Student: The target is a molybdopterin-dependent oxidoreductase from Actinomycetes, possibly just one domain of it.

Target sequence: MDTTVTAGAVLLHGRFEEPVELTMAHLRALPEHRAEVSFDCLSAGPQRHVFEGALLWDVLRAARPLVDFKGRKQRLRHLVAVTGADGHLVVVSWAEFDPDFGAQPILLATTMDGRPLDAEGPQLVVPTDVCGARYVSGITAVRLAEAAACA

Starting minibinder: LRLNDDLITKEEVAEAMAIFKKEYGAEFIKEKKKMGDSTKEAKENAMKVIKAQAIISLMRLKAKQQ

Here is the predicted structure of the unmutated complex.
């Protein structure tokens, strides 16, 4: 039953013209990708799941980031901080998912093993990771940042 | 500020696309040219991203008007 769609909203902020909150419906309107993954979980042991969702690449592009896509070197200076509902925060570098570089199919998943994630919020899926520590559940925020602030 | 507007209807997409074409027309034409010889699936996926861009642009515009 979906009488109120307030859970699962994701704040995109940082290097964008304006911040924006995307719902599960907005994510599902993007091209859908499927990832069959295996990873190790320290507390629960080996995990195998099928996720479906939007590419992080497409989510970022849809929000019109302040990133010069013609400048390969300038793109590489960016990173993405992904925060979950429990405060878990992980970092993904731009090079990991950019098709010109790592091209990793990192997802904001809206479905896990055939089950919609509307109540929990989107799941970060990093298919090439062996350890599951970057599989942030219930994403609440995605921040795009330029690493130059660290230099 | 979060807007509680979670539905994406055909009418909302059409409104967003009309506004987006006015404000980003040259960029829109450039993206459509890239789709020229692409597969049907690639064209459909590219169009979904363009529509999402338009929807997000409209969401931002409406938030500023409040």
């Amino acid at each position: 039953m979906d009488t109120t769609v307030t859970a699962g909203a994701v704040l995109l902020h940082g290097r964008f013209e304006e911040p924006v909150e995307l719902t599960m419906a907005h994510l599902r309107a993007l091209p859908e990708h499927r990832a069959e993954v295996s990873f190790d979980c320290l507390s629960a042991g080996p995990q195998r799941h099928v996720f479906e969702g939007a590419l992080l690449w497409d989510v970022l592009r849809a929000a019109r980031p302040l990133v010069d896509f013609k400048g390969r070197k300038q793109r590489l200076r960016h990173l993405v901080a992904v925060t979950g509902a429990d405060g878990h925060l992980v970092v993904v570098s731009w090079a990991e998912f950019d098709p010109d570089f790592g091209a990793q199919p990192i997802l904001l998943a809206t479905t896990m093993d055939g089950r919609p994630l509307d109540a929990e919020g989107p799941q970060l899926v990093v298919p090439t990771d062996v350890c599951g520590a970057r599989y942030v559940s219930g994403i609440t925020a995605v921040r795009l940042a330029e690493a130059a602030a660290c230099a | 500020l979060r807007l509680n507007d979670d539905l994406i209807t055909k009418e909302e997409v059409a409104e967003a696309m009309a506004i987006f074409k006015k404000e980003y027309g040259a960029e829109f034409i450039k993206e459509k040219k890239k789709m020229g010889d692409s597969t049907k699936e690639a064209k459909e996926n590219a169009m979904k991203v363009i529509k999402a861009q338009a929807i997000i642009s409209l969401m931002r515009l409406k938030a500023k008007q409040q």

Tutor: Every structure and every effect on binding here is a computational prediction, not a measurement.

Student: The first step replaces a binder residue: V49Q. What happens?

Tutor: It is predicted to be very harmful. V49, in the binder's second helix, rests against the target's P31 and D58. With glutamine, no reliable bound arrangement emerges, perhaps because a longer, polar side chain fits poorly there.

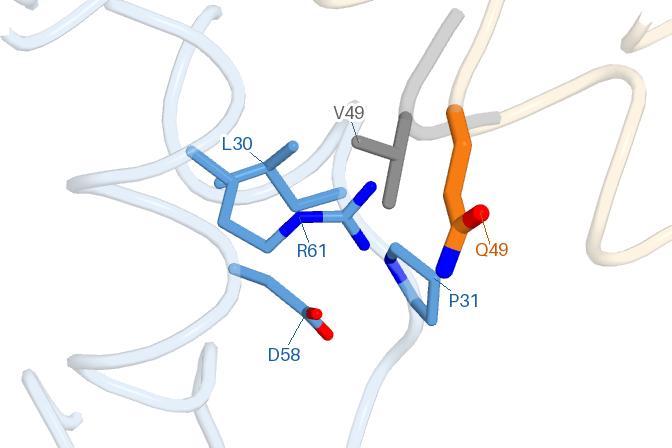
V49Q near target L30, P31, D58 and R61, with the old side chain gray, the new one orange and target residues blue. These views use one predicted model apiece and draw its polar contacts as dashes; a bond that most other predictions lack is treated as absent in the text.

Student: What about I8L with I56G?

Tutor: The pair underperforms badly in silico. Loop residue I8 touches target A25 and H26, while I56, in the second helix, sits among target V20, L22, A62 and A63. The variant has no dependable placement. Glycine removes a hydrophobic side chain and tends to loosen helices, but I8L may contribute too.

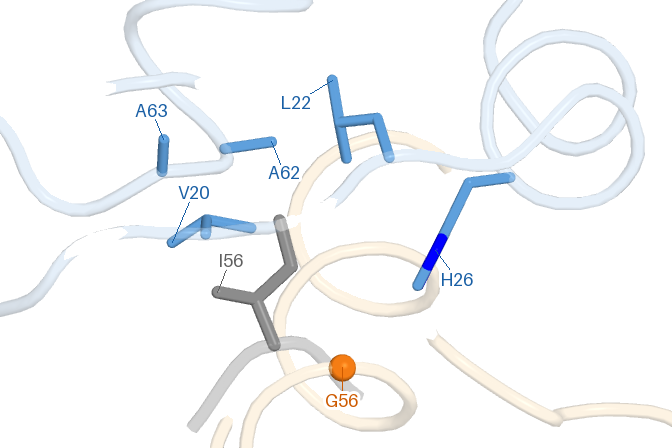
I56G beside target V20, L22, A62 and A63.

Student: And I56L alone?

Tutor: This is also predicted to be very harmful, leaving the docking uncertain. Leucine is as large and greasy as isoleucine but branches differently, so that patch probably selects for shape.

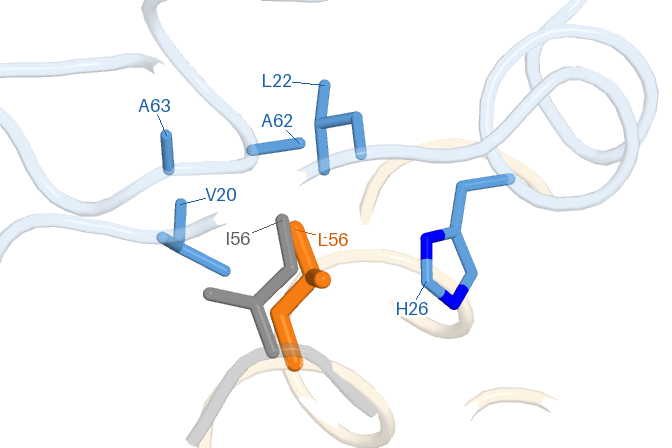
I56L beside target V20, L22, A62 and A63.

Student: How do D6E and R60M fare together?

Tutor: They fall far below the parent sequence in silico, with no trustworthy complex. Loop residue D6 lies against target T23. R60, in the second helix, leans on target E18 and hydrogen-bonds to the backbone of E18 and A63. Methionine cannot make those bonds, though the blame cannot be divided between the replacements.

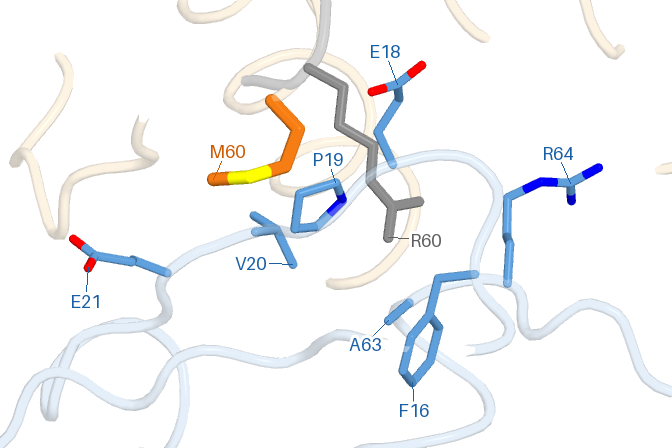
R60M near target E18, V20 and A63.

Student: What does A52L do?

Tutor: It is predicted to be helpful. Alanine, in the second helix, reaches only target L30; leucine also meets H26 and A62, and the binder's V49 now touches L30. The larger hydrophobic group seems to fill spare room. The parent sequence now carries A52L.

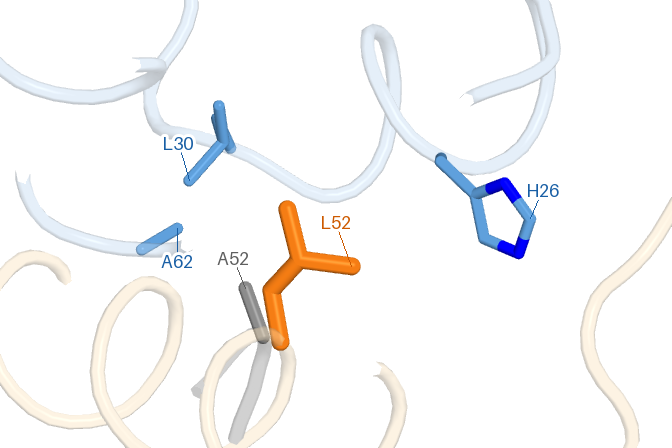
A52L with target H26, L30 and A62.

Student: And S57T?

Tutor: It underperforms in silico. Serine and threonine alike only graze target R64 from the second helix, and the binder's I8 loses target A25. These contacts offer no clear explanation.

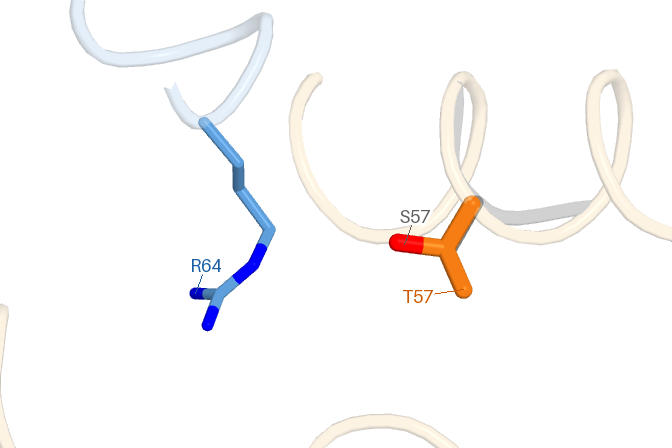
S57T near target R64.

Student: What about N4Q with E27D?

Tutor: Considerable harm is predicted. Loop position 4 makes no lasting contact either way. E27, in the first helix, forms a salt bridge with target R64, which the shorter aspartate lacks. The binder also shifts, parting I8 from target A25 and V49 from target L30. Neither replacement is isolated here.

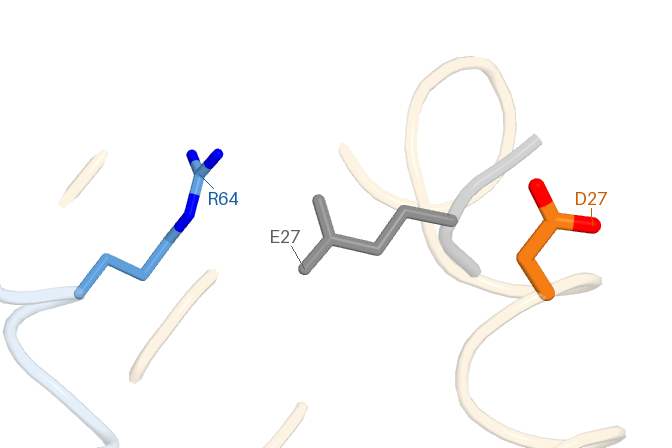
E27D near target R64.

Student: Then N4G?

Tutor: It is predicted to be harmless, without gain, so the parent sequence stays. Neither side chain engages the target. The bridge from E27 to target R64 disappears here too, suggesting that it is dispensable.

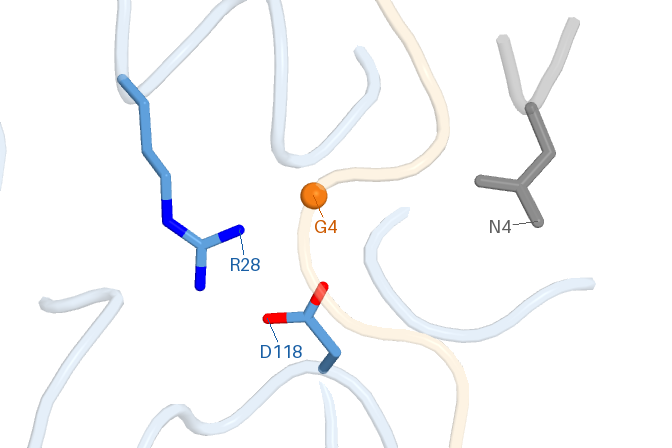
N4G with target R28 and D118.

Student: Does N4D matter?

Tutor: It performs about like the parent sequence in silico and is not kept. Aspartate, like asparagine, finds no steady partner, which may be why the added charge is tolerated.

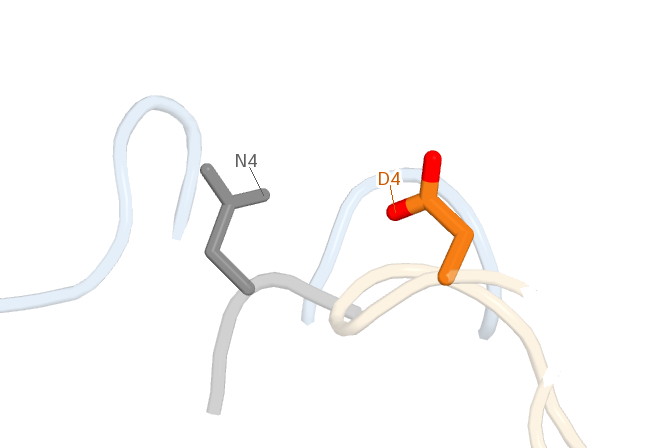
N4D, with no target residue close enough to draw.

Student: How about N45V and L52I?

Tutor: Together they are predicted to be very harmful, and the binder's placement becomes unclear. N45, in the second helix, touches target P31, and L52 lies against target H26, L30 and A62. Both new residues branch close to the backbone, which could disturb the helix or its fit.

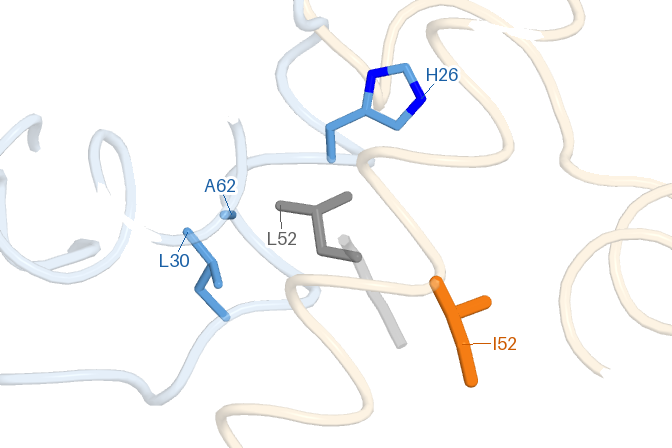
L52I with target H26, L30 and A62.

Student: And L3A?

Tutor: The prediction is neutral, and the parent sequence is unchanged. Neither leucine nor alanine at this loop position holds on to the target, so trimming it apparently costs little.

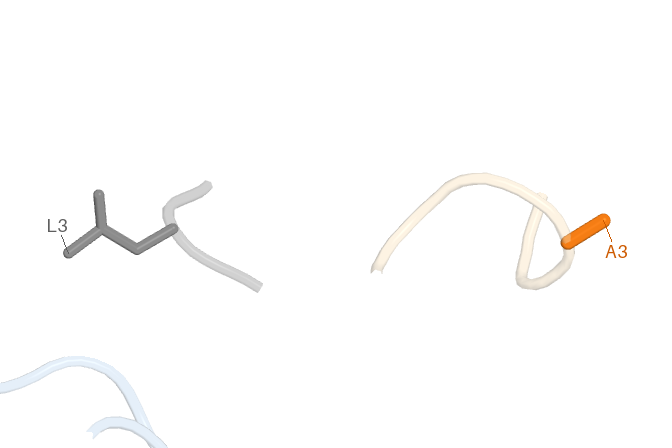
L3A, with no target residue near enough to show.

Student: What comes of V49Q with L52M?

Tutor: The combination underperforms severely in silico, without a convincing complex. In the parent sequence, V49 and L52 flank target L30. V49Q was very damaging alone and could account for this, so methionine at 52 remains unjudged.

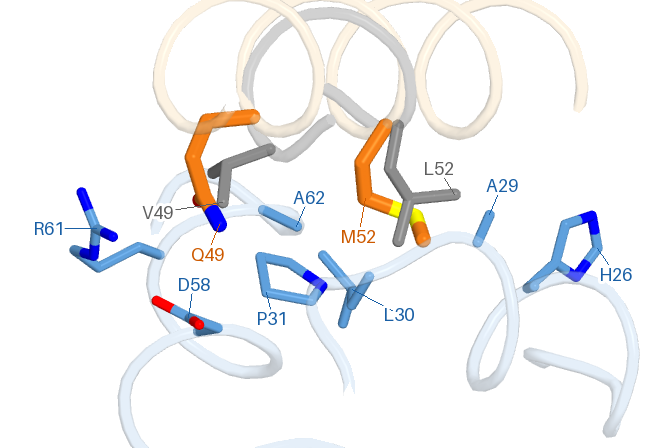
L52M and V49Q near target H26, L30, P31, D58 and A62.

Student: And K48I with L52Y?

Tutor: A large loss is predicted, again with uncertain docking. K48, in the second helix, lies along target L30 and P31. Isoleucine gives up its reach and charge, while tyrosine may overcrowd the space L52 fills. Either could be responsible.

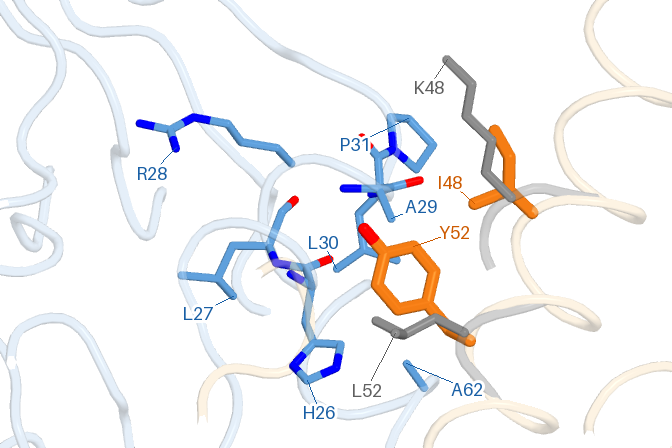
L52Y and K48I near target H26, A29, L30, P31 and A62.

Student: What about E27Q and I56T?

Tutor: They are predicted to be very harmful, giving no settled arrangement. Glutamine removes the charge that pairs with target R64, and threonine brings a smaller, polar group to the hydrophobic patch around target V20 and L22. The sensitivity of position 56 makes I56T a suspect, though unproven.

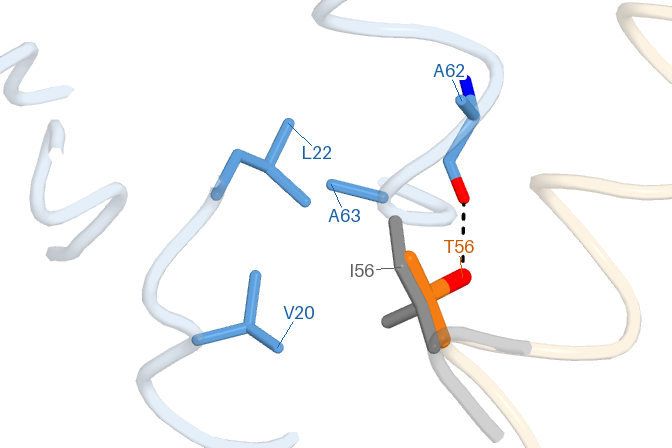
I56T with target V20, L22, A62 and A63.

Student: How do I8V and R60Q do?

Tutor: In silico they underperform by a wide margin, and no reliable complex appears. Valine shortens the side chain facing target A25 and H26. Glutamine replaces an arginine that bonds to the target backbone and now also touches target V20. Their separate effects are unknown.

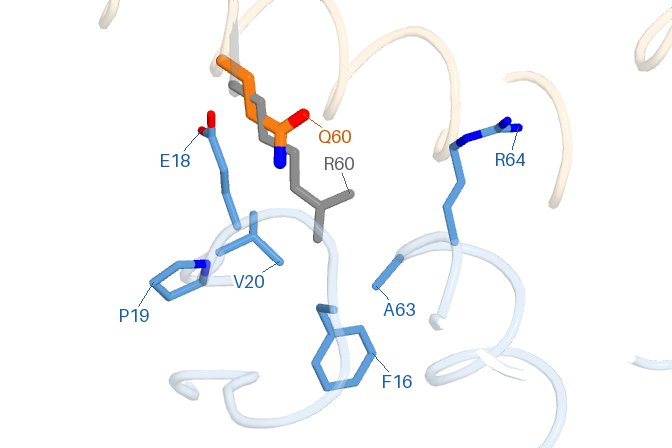
R60Q near target E18, V20 and A63.

Student: And Y24L with R60M?

Tutor: This pair greatly outperforms the parent sequence in silico, and both replacements carry forward. Y24, in the first helix, rests on target R64, whereas leucine has no steady contact. M60 gives up arginine's hydrogen bonds but still lies against target E18 and V20.

The binder also repositions. Its L1 makes a backbone hydrogen bond with target E21, R2 leans on E21, and F20 meets target R64. Meanwhile I8 leaves target A25 and H26, and E27 loses its bridge to R64. The new arrangement may explain the gain, but neither replacement earns sole credit: R60M fared badly alongside D6E, before A52L, so context seems to matter.

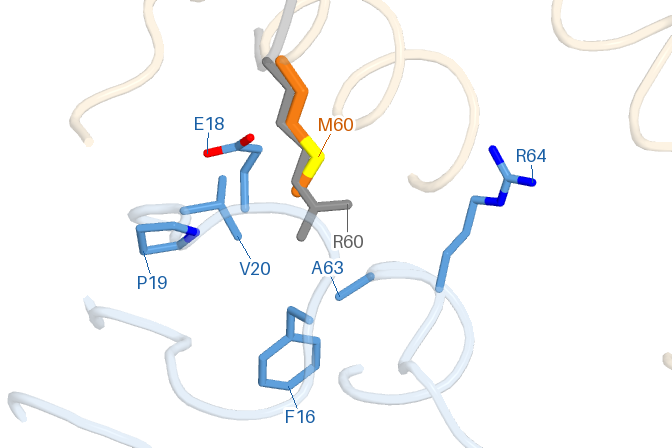
R60M with target E18, V20 and A63.

Student: What about L1I with F28Y?

Tutor: They are predicted to be very harmful. L1, at the loop's tip, touches target P19 and bonds to target E21, while F28, in the first helix, rests on target R61. Neither new residue keeps a steady contact. R2 loses target E21, F20 loses target R64, and E27 loses its newer salt bridge with target R61. Fresh contacts, such as I8 with target H26, apparently cannot compensate.

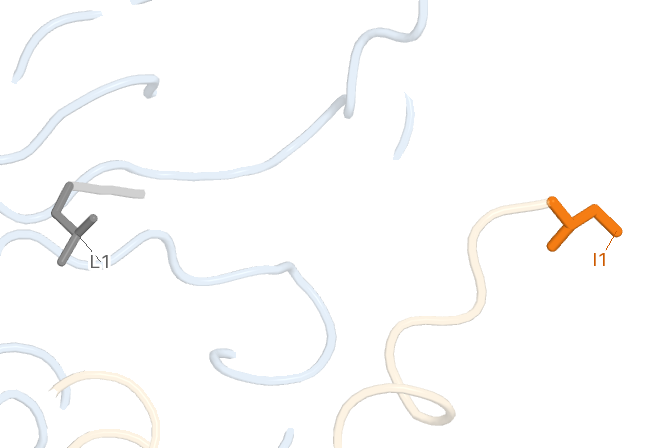
L1I, with no target residue within drawing range.

Student: Which design comes out best?

Tutor: The one carrying Y24L, A52L and R60M. It far outperforms the starting design in silico, with a confidently predicted interface.

Final sequence: LRLNDDLITKEEVAEAMAIFKKELGAEFIKEKKKMGDSTKEAKENAMKVIKLQAIISLMMLKAKQQ

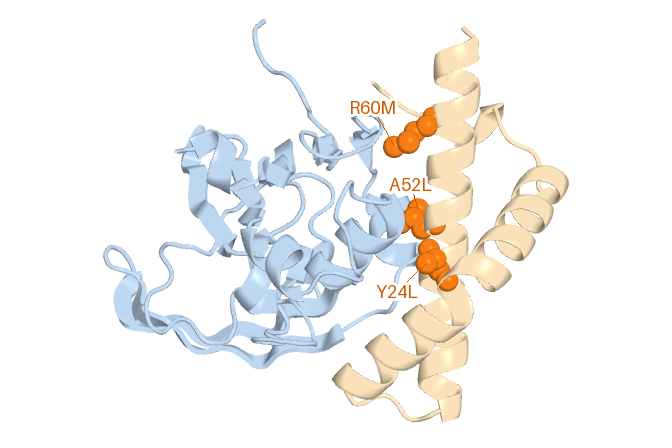
The final complex, with the target pale blue, the binder pale orange and side chains that differ from the start as orange spheres.

Student: So what does this target want from a binder?

Tutor: The predictions favor a closely fitted hydrophobic face on the second helix: valine at 49 against target L30 and P31, leucine at 52 against H26, L30 and A62, and isoleucine at 56 against L22, A62 and A63. Methionine at 60, over target E18 and V20, is favored together with leucine at 24.

Around that core, the best model places L1 along target P19 and E21, F20 on target R64, F28 on target R61, and M35 on target L55, W57 and P99. Salt bridges join binder E27 and E31 to R61, K32 to D58, K34 to D100, and K64 to E17, though their individual worth is untested.

The predictions argue against glutamine at 49, leucine at 56 and threonine at 57. Shrinking 56 or moving away from leucine at 52 also looks risky, although that evidence comes from paired replacements. Positions 3 and 4 tolerate single replacements in the earlier arrangement, but L3 touches target V20 in the final one, so that freedom may not carry over.